# Sequence Replacements in an Antibody Fv Directed at TusB

The target is TusB, a subunit of the sulfurtransferase complex, from *Shewanella*. Every structure and every binding outcome described here is computed by a structure prediction model; no assay has measured any of them.

Target sequence: MNVLHHISTSTNQDNALAVCLAYVQQDDTIVLSGDAVYPLAQGLQQHDYLHQYSVKLIENDVVARGLSEHYQNHQLISYDEFVSLTLVHKKVISW

Starting Fv, heavy chain then light chain: VH: QVQLQESGPGLVAPSQSLSITCTVSGFSLTSYYVNWVRQPPGKGLEWLGMISTYGITNYNSALKSRLSISKDNSKSQVFLKMNSLHTDDTARYYCARELLDALDYWGQGTTLTVSS VL: DIVLTQSPASLSASVGETVTITCRASGNANGRLAWYQQKQGKSPQLLVYYADLLADGVPSRFSGSGSGTQYSLKINSLQPEDFGSYYCQHSYENKLTFGGGTKLEIK

Structure prediction before any mutation:
């Protein structure tokens, strides 16, 4: 299995996403949780990493922030699914 | 022990509506997504739609206008409704639990015959 | 949306033979590819998920492989209980797509 990348902070909090994107490989998976589910600023939304890579968003965090409509064409996963993902990957990196 | 069981009307006239119930046990509908799949006699599998833990739904685009999926977490039940039935909707209907982008447990299925 | 094309559509093989069934995706499936076995009159059963991970209880004579647009299910040393239909499946944006199926007949 490839690498699972976990990001839980917004771009206003740190550079975790930017650093992750410098290292992520095509067949890796990215999971966004917590404040990381907030959309990027309008100009940065043109950098469409959400469709370039396998990106999954924690449904609970999306719903809690009122972002369900924004992410209607993206993959949501439950927290239990996220736990199962971590168990099947050889390497998990939290950024 | 994870189980899913479908129940439905069996035989329905054209133009009527279908309602099938999936009763689950061994897991919570607040923890796992559930999908609906059908199989016409002698044919392959066709995905119909899904419902998330928070009730967000997605549907097969060709059938979207006729489908509705809902659930009752407290009763451990998922509901499939399909309107404006035609004979091409004759099939075995399954509910299945989603895990890791796959369907790891399936019900036995229930057969729907649409006959004029 | 990604379309899955299975080949062959049907196949006959003897007990003890090794067979390979293929699934071609119309775009990059990113390893998010599952395989199911369906014996006649029964529900489908999950064999493989994420291209190459065996589901619990599946005999080791089954194996999945592939990446990108090309995926395969291999069955070593066919047993009589392996006959039936096989389907590949992909997941994208909380939507599932199935391949057309491969019917395996054992003689």
């Amino acid at each position: 299995m490839n690498v699972l990348h976990h990001i839980s902070t917004s771009t206003n909090q740190d550079n975790a996403l930017a650093v992750c994107l410098a290292y992520v490989q095509q067949d890796d998976t990215i999971v966004l949780s917590g404040d990381a589910v907030y959309p990027l600023a309008q100009g940065l939304q043109q950098h469409d990493y959400l469709h370039q890579y396998s990106v999954k968003l924690i449904e609970n965090d999306v719903v809690a922030r009122g972002l369900s409509e924004h992410y209607q064409n993206h993959q949501l996963i439950s927290y239990d699914e996220f736990v199962s993902l971590t168990l099947v990957h050889k390497k998990v990196i939290s950024w | 022990q994870v189980q899913l069981q479908e129940s439905g009307p069996g035989l329905v006239a054209p133009s009527q509506s279908l309602s099938i119930t999936c009763t689950v046990s061994g897991f919570s509908l607040t923890s796992y997504y559930v999908n609906w799949v059908r199989q016409p006699p002698g044919k392959g599998l066709e995905w119909l739609g899904m419902i998330s833990t928070y009730g967000i739904t997605n549907y097969n685009s060709a059938l979207k206008s006729r489908l509705s999926i809902s659930k009752d977490n407290s009763k451990s039940q998922v509901f499939l409704k399909m309107n404006s039935l035609h004979t091409d909707d004759t099939a075995r209907y399954y509910c299945a639990r989603e895990l890791l982008d796959a369907l790891d447990y399936w019900g036995q299925g229930t057969t729907l015959t649409v006959s004029s | 949306d990604i379309v899955l094309t299975q080949s062959p559509a049907s196949l006959s093989a003897s007990v003890g033979e090794t067979v390979t069934i293929t699934c071609r995706a119309s775009g990059n499936a990113n390893g998010r590819l599952a395989w199911y076995q369906q014996k006649q009159g029964k529900s489908p059963q999950l064999l493989v998920y994420y291209a190459d991970l065996l589901a619990d209880g599946v005999p080791s004579r089954f194996s999945g492989s592939g990446s990108g647009t090309q995926y395969s299910l291999k069955i070593n040393s066919l047993q009589p209980e392996d006959f039936g239909s096989y389907y590949c499946q992909h997941s994208y944006e909380n939507k599932l797509t199935f391949g057309g199926g491969t019917k395996l007949e054992i003689k």

Residues prefixed H: or L: belong to the binder's heavy or light chain, and unprefixed residues belong to the target. Numbering is sequential along each chain.

## H:Ile56→Ser

H:Ile56 lies in CDR-H2, where it packs against Glu59. The variant replaces it with serine. Looked at alone, this replacement draws a predicted call of much reduced binding, and the working design stays as it was. The model settles on no reliable pose, so the new contacts cannot be read. Serine is smaller and more polar than isoleucine, and the lost packing is a plausible cause.

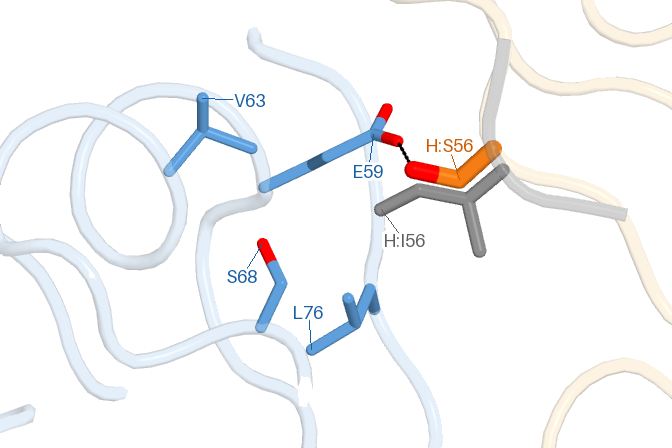
Close-up of H:Ile56→Ser with target residues Glu59, Val63, Ser68 and Leu76; the old side chain is gray, the new one orange and the target blue. Only one of the repeated predictions is pictured each time, with dashes for its possible hydrogen bonds; a bond that most other predictions lack is treated as absent in the text.

## H:Leu99→Val, H:Leu100→Pro and L:Tyr50→Phe

In CDR-H3, H:Leu99 only grazes Glu81 and Ser84, whereas H:Leu100 hydrogen-bonds to Glu81 through its backbone and packs on Ser84, Leu85 and Val88. L:Tyr50, in CDR-L2, packs on Met1 and Leu85. The three replacements together yield a binder that, compared with the working design, is predicted to grip the target far less firmly. It is not carried forward. With no trustworthy pose, the contacts cannot assign blame. Proline stiffens a backbone and lacks its N–H group, so it may disturb the loop.

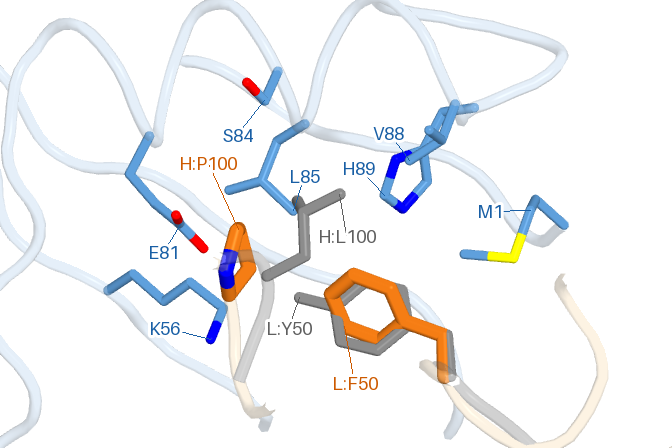
Close-up of H:Leu100→Pro and L:Tyr50→Phe, the variant laid onto the earlier design's pose, with target residues Met1, Lys56, Glu81, Ser84, Leu85, Val88 and His89.

## H:Tyr33→Trp, H:Asp101→Glu and L:Glu93→Arg

H:Tyr33, in CDR-H1, packs on Glu59, Leu76 and Ile77, and its side chain hydrogen-bonds to Glu59 and to the backbone of Leu76. H:Asp101, in CDR-H3, forms a salt bridge with Lys56 and a hydrogen bond to Gln75, despite lying near the like-charged Glu81. L:Glu93, in CDR-L3, packs on Asn73 and His74. With all three replaced, binding to the target drops sharply, per the model, and the working design is unchanged. The pose is again unreliable. Tryptophan is bulkier than tyrosine and may fit poorly, but nothing separates its effect from the other two.

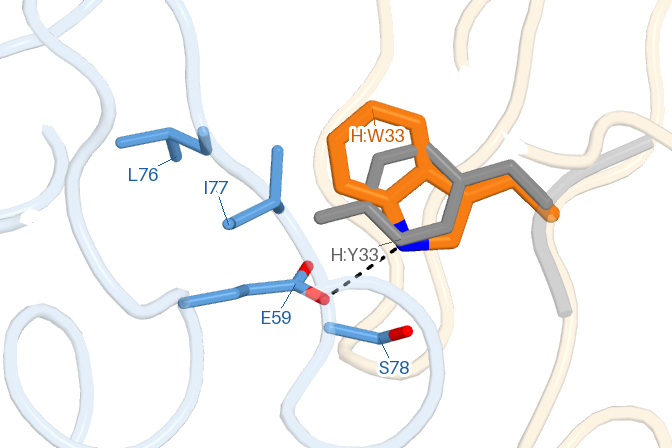
Close-up of H:Tyr33→Trp with target residues Glu59, Leu76, Ile77 and Ser78.

## H:Tyr33→Val, H:Ser52→Asp and L:Tyr50→His

This variant changes H:Tyr33 again, this time to valine. It also replaces H:Ser52, a CDR-H2 residue hydrogen-bonded to Glu59, and L:Tyr50, which packs on Met1 and Leu85. The combination is expected to weaken the complex with the target severely, so the working design stands. No dependable pose shows what the new residues touch. One likely contributor is H:Asp52, whose negative charge would sit near that of Glu59.

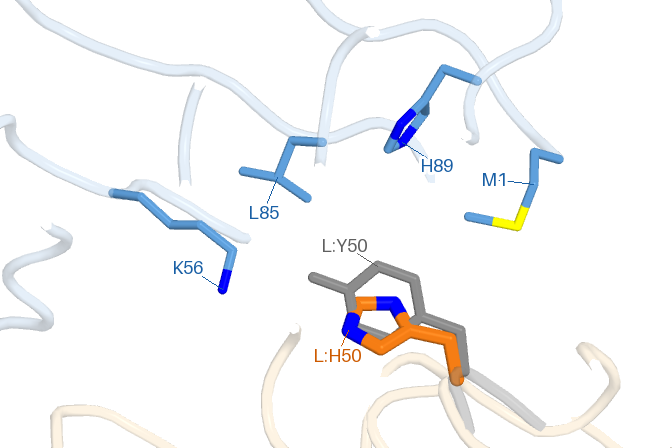
Close-up of L:Tyr50→His, the variant laid onto the earlier design's pose, with target residues Met1, Lys56, Leu85 and His89.

## H:Tyr33→Phe, L:Arg32→Leu and L:Glu93→Tyr

Here H:Tyr33 loses only its hydroxyl. L:Arg32, in CDR-L1, hydrogen-bonds to Gln75 but sits near the like-charged Lys56, and L:Glu93 packs on Asn73 and His74. The predicted effect is neutral for binding, and the working design is kept. H:Phe33 retains the packing on Glu59, Leu76 and Ile77 without the hydrogen bonds, while L:Leu32 merely brushes Lys56. L:Tyr93 packs on His51, Asn73 and His74, bonds through its side chain to the backbone of Leu50, and bonds through its own backbone to Gln75. These gains may offset the lost hydrogen bonds.

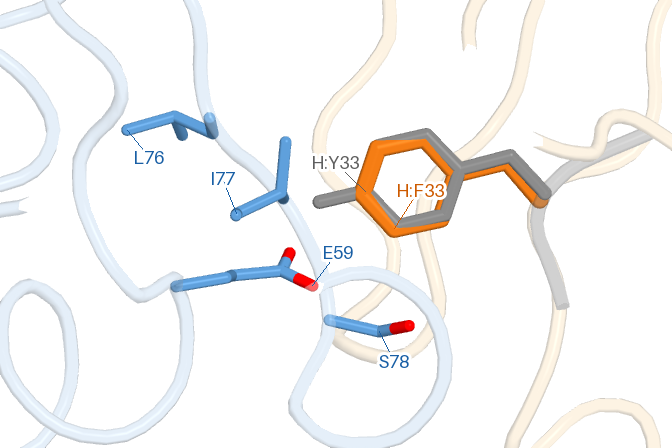
Close-up of H:Tyr33→Phe with target residues Glu59, Leu76, Ile77 and Ser78.

## H:Tyr32→His, H:Tyr54→His and L:Glu93→Asp

H:Tyr32, in CDR-H1, has no steady contact with the target. H:Tyr54, in CDR-H2, packs on Glu59, Asn60 and Val63, with a backbone hydrogen bond to Glu59 and a further one to Asn60. L:Glu93 packs on Asn73 and His74. On this prediction, the three replacements together would make binding stronger, and the variant becomes the working design.

H:His32 still touches nothing steadily. H:His54 keeps the earlier contacts and adds a side-chain hydrogen bond to Glu59. L:Asp93 keeps its packing and gains a backbone hydrogen bond to Gln75. Elsewhere, L:Asn30 now bonds to the backbone of Gln26, while H:Asp101 loses its bond to Gln75. Histidine's ability to hydrogen-bond with an acidic residue may help, though the gain belongs to the set.

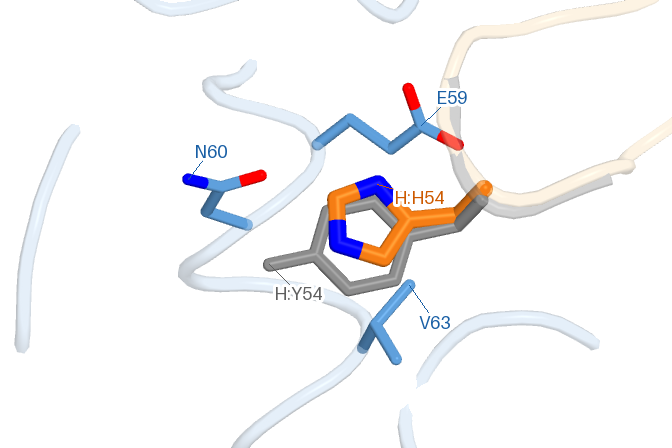
Close-up of H:Tyr54→His with target residues Glu59, Asn60 and Val63.

## L:Tyr92→Gly

L:Tyr92, in CDR-L3, makes only slight contact with His51 and Gln75. Looked at with glycine in its place, the complex earns a predicted call of essentially unchanged binding; the variant is not carried forward. L:Gly92 still grazes Gln75. The tyrosine side chain probably contributes little here, since removing it costs so little.

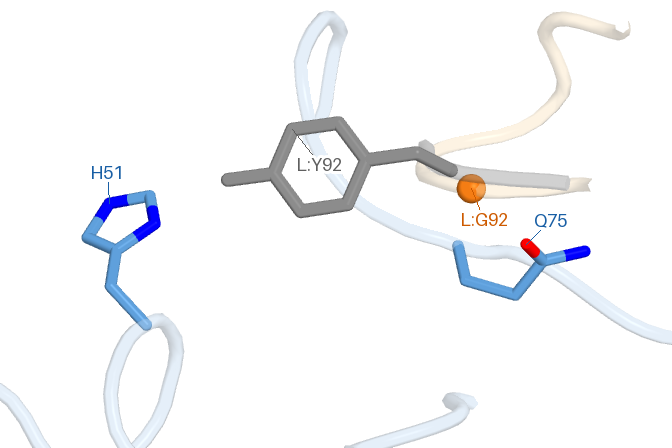
Close-up of L:Tyr92→Gly with target residues His51 and Gln75.

## L:Leu53→Arg

L:Leu53, in CDR-L2, packs on Val88 in the working design. Its replacement by arginine yields a binder predicted to grip the target about as firmly as before, so the working design remains. L:Arg53 packs on both Met1 and Val88, and its side chain hydrogen-bonds to the backbone of Val88. Meanwhile L:Asn30 loses its bond to the backbone of Gln26, which may cancel the local gain.

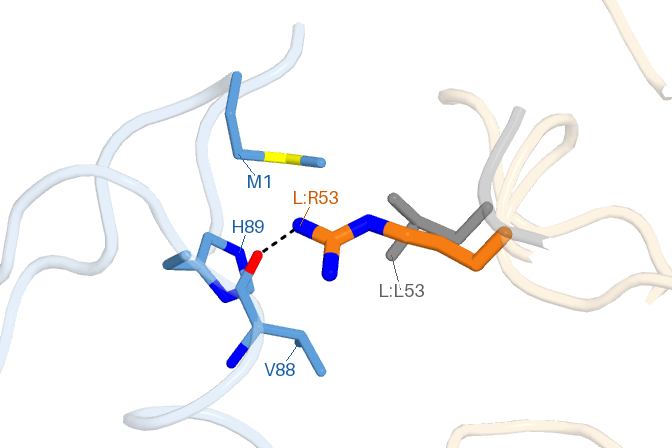
Close-up of L:Leu53→Arg with target residues Met1, Val88 and His89.

## H:Leu100→Ile, L:Asp93→Leu and L:Asn94→Ser

H:Leu100 holds its backbone bond to Glu81 and its packing on Ser84, Leu85 and Val88. L:Asp93 packs on Asn73 and His74 and bonds to Gln75 through its backbone. L:Asn94 packs on Gln75, bonds to it through its backbone, and bonds through its side chain to the backbone of Leu76. With all three replaced, modelled binding drops by a large margin, and the working design is retained.

H:Ile100 reproduces every listed contact of leucine. L:Leu93 keeps the packing but loses the backbone bond, and L:Ser94 keeps only its backbone bond. Serine's shorter side chain may explain the contacts lost at position 94, but the size of the drop remains unassigned.

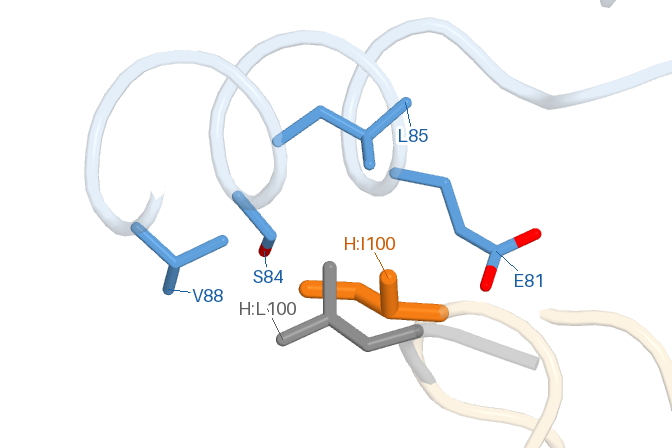
Close-up of H:Leu100→Ile with target residues Glu81, Ser84, Leu85 and Val88.

## H:Tyr33→Phe, H:Ser52→Gln and L:Asp93→Ser

H:Tyr33 and H:Ser52 both hydrogen-bond to Glu59, and H:Tyr33 also packs on Glu59, Leu76 and Ile77. L:Asp93 packs on Asn73 and His74, with its backbone bonded to Gln75. This combination is expected to weaken the complex with the target greatly, and it is set aside.

H:Phe33 keeps its packing and reaches Ser78. H:Gln52 packs on Glu59 and Leu76 but no longer hydrogen-bonds. L:Ser93 keeps the old contacts and adds a side-chain bond to the backbone of Asn73. Nearby, H:His54 loses its side-chain bond to Glu59 and H:Ile56 its packing there. The larger glutamine may crowd this region, although the replacements are not separated.

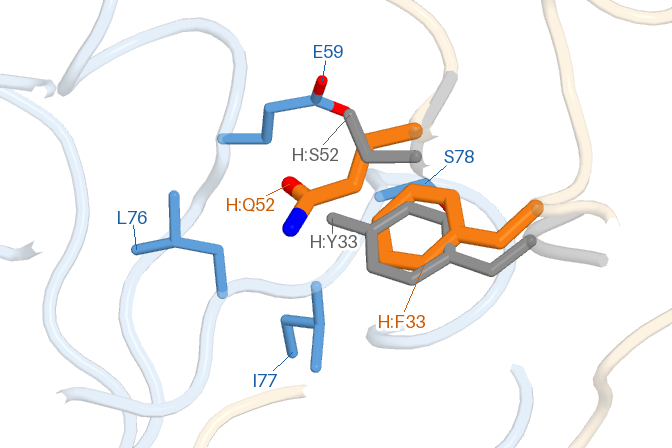
Close-up of H:Tyr33→Phe and H:Ser52→Gln with target residues Glu59, Leu76, Ile77 and Ser78.

## H:Thr53→Val

H:Thr53, in CDR-H2, hydrogen-bonds to Glu59. Valine has a similar size but no hydroxyl. The predicted effect is neutral for binding, and the working design does not change. H:Val53 packs on Ser78 instead, while H:His54 loses its side-chain bond to Glu59. Other binder residues still engage Glu59, which may be why the loss is tolerated.

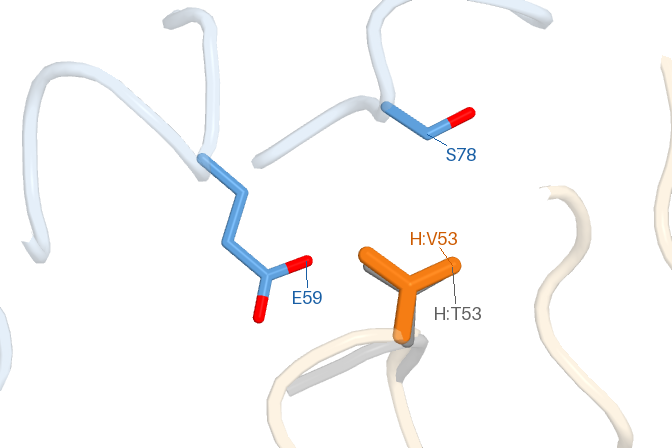
Close-up of H:Thr53→Val with target residues Glu59 and Ser78.

## H:Leu100→Gln, H:Asp101→Asn, L:Tyr92→Leu and L:Asp93→Thr

H:Leu100 anchors the contact with Glu81, Ser84, Leu85 and Val88, and H:Asp101 forms the salt bridge with Lys56. L:Tyr92 barely reaches His51 and Gln75, while L:Asp93 contacts Asn73, His74 and Gln75. On this prediction, the four replacements would make binding much weaker, and the working design is unaffected. No reliable pose emerges. Asparagine has no charge to pair with Lys56, which may be part of the cause.

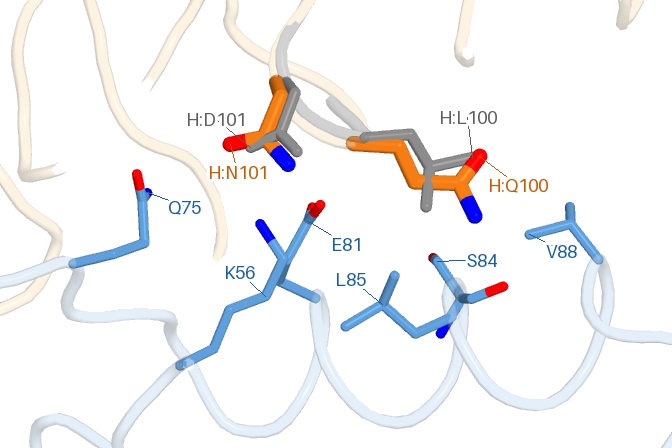
Close-up of H:Leu100→Gln and H:Asp101→Asn, the variant laid onto the earlier design's pose, with target residues Lys56, Gln75, Glu81, Ser84, Leu85 and Val88.

## H:Gly55→Arg, H:Leu99→Met, H:Asp101→Asn and L:Tyr50→Ser

H:Gly55 and H:Leu99 touch the target only lightly, at Glu59 and at Glu81 and Ser84 respectively. H:Asp101 pairs with Lys56, and L:Tyr50 packs on Leu85 and Val88. Looked at together, these replacements bring a predicted call of far weaker binding, and none is kept. The pose is too uncertain to interpret. Serine cannot supply tyrosine's aromatic surface, one possible factor among four.

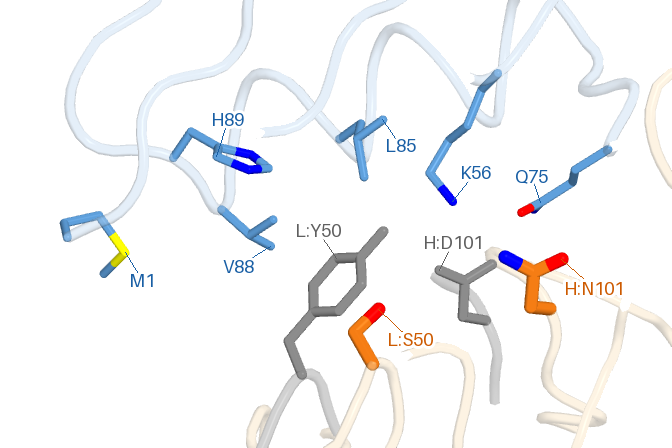
Close-up of H:Asp101→Asn and L:Tyr50→Ser with target residues Met1, Lys56, Gln75, Leu85, Val88 and His89.

## L:Asn30→Phe

L:Asn30, in CDR-L1, hydrogen-bonds to the backbone of Gln26. Replacing it with phenylalanine yields a binder predicted to grip the target more firmly than the working design, whose place it takes. L:Phe30 gives up that bond and packs on Gln52, Tyr53 and Ser54. L:Arg32 now packs on Gln75, and L:Tyr50 trades its packing on Val88 for a hydrogen bond to Lys56. As the only replacement made, phenylalanine accounts for the gain, probably through its larger aromatic surface.

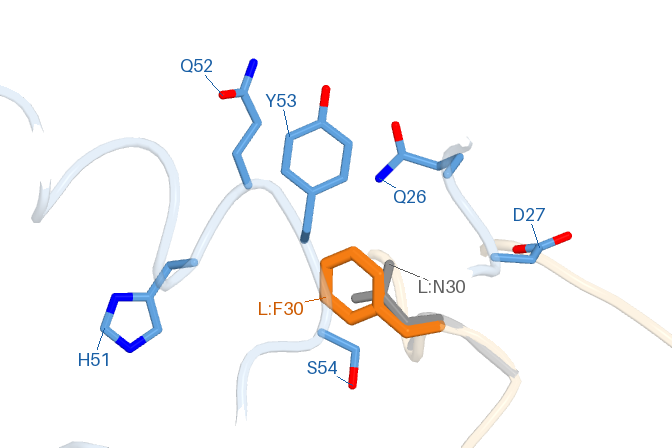
Close-up of L:Asn30→Phe with target residues Gln26, Asp27, His51, Gln52, Tyr53 and Ser54.

## H:Leu99→Asn, L:Ser91→Leu and L:Asp93→Ser

H:Leu99 and L:Ser91 have only marginal contacts, with Glu81 and Ser84 and with Gln75. L:Asp93 packs on Asn73 and His74 and bonds to Gln75 through its backbone. With these replaced, binding holds steady, per the model, and the working design is retained.

H:Asn99 hydrogen-bonds to Ser84, and L:Leu91 packs on Gln75. L:Ser93 bonds to the backbone of Asn73 but loses its own backbone bond to Gln75. L:Asn94 loses its backbone bond to Gln75, and L:Tyr50 its bond to Lys56. Gains and losses plausibly balance.

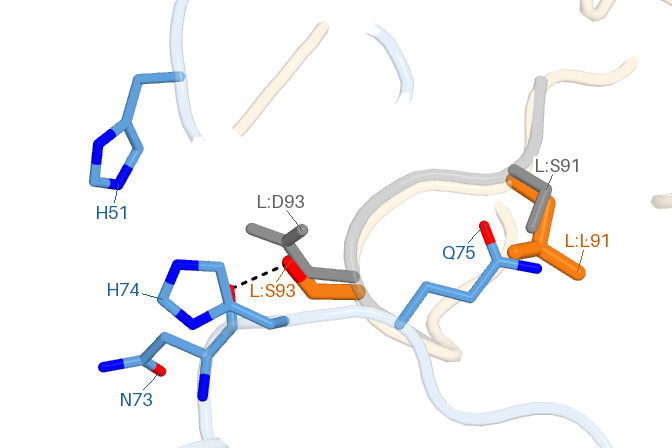
Close-up of L:Asp93→Ser and L:Ser91→Leu with target residues His51, Asn73, His74 and Gln75.

## H:Asn58→Arg, L:Arg32→Tyr, L:Leu53→Asn and L:Lys95→Arg

H:Asn58, in CDR-H2, and L:Lys95, in CDR-L3, scarcely contact Gln72 and Asn73 respectively. L:Arg32 packs on and hydrogen-bonds to Gln75, yet lies near the like-charged Lys56. L:Leu53 packs on Met1. Together the four replacements are expected to strengthen the complex with the target, and the variant becomes the working design.

H:Arg58 packs on Gln72, and its side chain bonds to the backbone of Tyr71, Gln72 and His74. L:Arg95 likewise bonds to the backbone of Gln72. L:Tyr32 bonds to Thr29 and packs on Lys56 and Leu85, while L:Asn53 just grazes Val88. The arginines' new hydrogen bonds may drive the gain, but no single replacement can claim it.

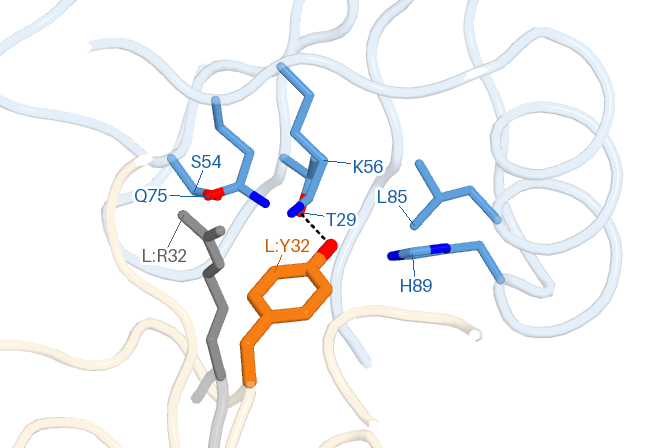
Close-up of L:Arg32→Tyr with target residues Thr29, Ser54, Lys56, Gln75, Leu85 and His89.

## H:Ser52→Asp, H:Ile56→Val and L:Arg95→Tyr

H:Ser52 hydrogen-bonds to Glu59, H:Ile56 packs on it, and L:Arg95 bonds to the backbone of Gln72. The predicted effect of replacing all three is strongly unfavorable for binding, and the working design stays in place. The model offers no firm pose. Placing aspartate's negative charge near Glu59 is a likely liability, though not an isolated one.

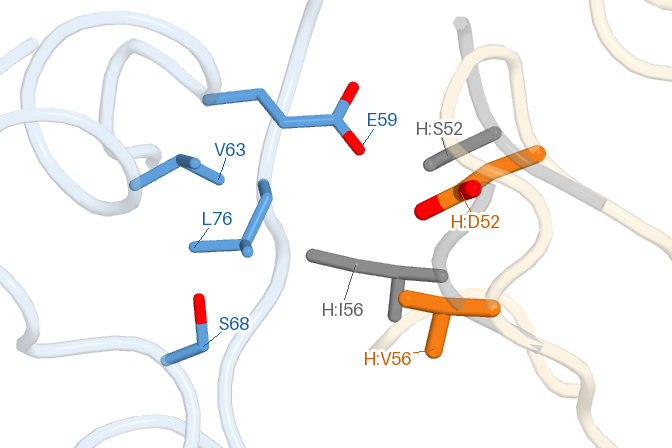
Close-up of H:Ile56→Val and H:Ser52→Asp with target residues Glu59, Val63, Ser68 and Leu76.

## The final design

The best design overall is the variant that introduced H:Arg58, L:Tyr32, L:Asn53 and L:Arg95, built on the earlier H:His32, H:His54, L:Asp93 and L:Phe30. Its predicted binding is far stronger than that of the starting Fv.

Final Fv, heavy chain then light chain: VH: QVQLQESGPGLVAPSQSLSITCTVSGFSLTSHYVNWVRQPPGKGLEWLGMISTHGITRYNSALKSRLSISKDNSKSQVFLKMNSLHTDDTARYYCARELLDALDYWGQGTTLTVSS VL: DIVLTQSPASLSASVGETVTITCRASGNAFGYLAWYQQKQGKSPQLLVYYADNLADGVPSRFSGSGSGTQYSLKINSLQPEDFGSYYCQHSYDNRLTFGGGTKLEIK

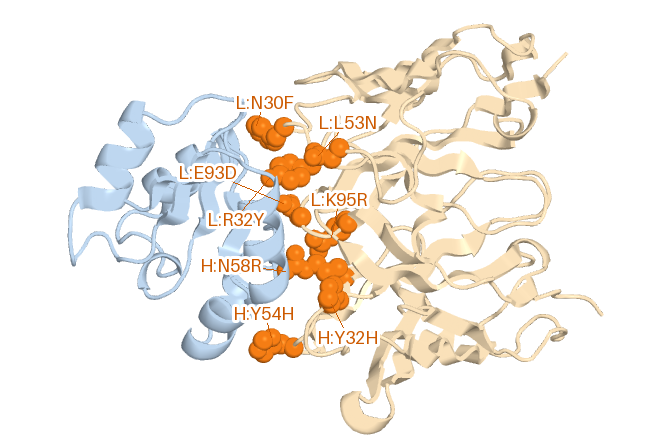
The whole final complex, with the target pale blue, the binder pale orange, and the side chains that differ from the start shown as orange spheres.

## What the predictions favor for this target

Around Glu59, the predictions favor a compact cluster from the heavy chain. Position H:56 wants a bulky hydrophobic side chain: serine alone is predicted to cost much, and valine appears only in a poor combination. Position H:52 seems to want a small, uncharged polar residue; aspartate and glutamine occur only in variants that fare far worse. An aromatic residue suits H:33, where phenylalanine is tolerated in one combination but not in another. H:53 accepts valine, and H:54 works as tyrosine or histidine.

In CDR-H3, leucine at H:100 covers Ser84, Leu85 and Val88, and aspartate at H:101 pairs with Lys56. Every variant altering either residue fares far worse, but always alongside other changes, so their individual weight is unproven.

On the light chain, the clearest lesson is an aromatic residue at L:30, against Tyr53 and Ser54. Tyrosine at L:50 is best kept, with the same caution about combined changes. Tyrosine at L:32 and arginines at H:58 and L:95 belong to a favorable set, the arginines reaching the target's backbone around Gln72. L:94 is best left as asparagine, on limited evidence. L:93 tolerates several residues, while L:53 and L:92 appear permissive.

Above all, the predictions advise against adding negative charge near Glu59, removing it near Lys56, or trimming the hydrophobic contact at H:56.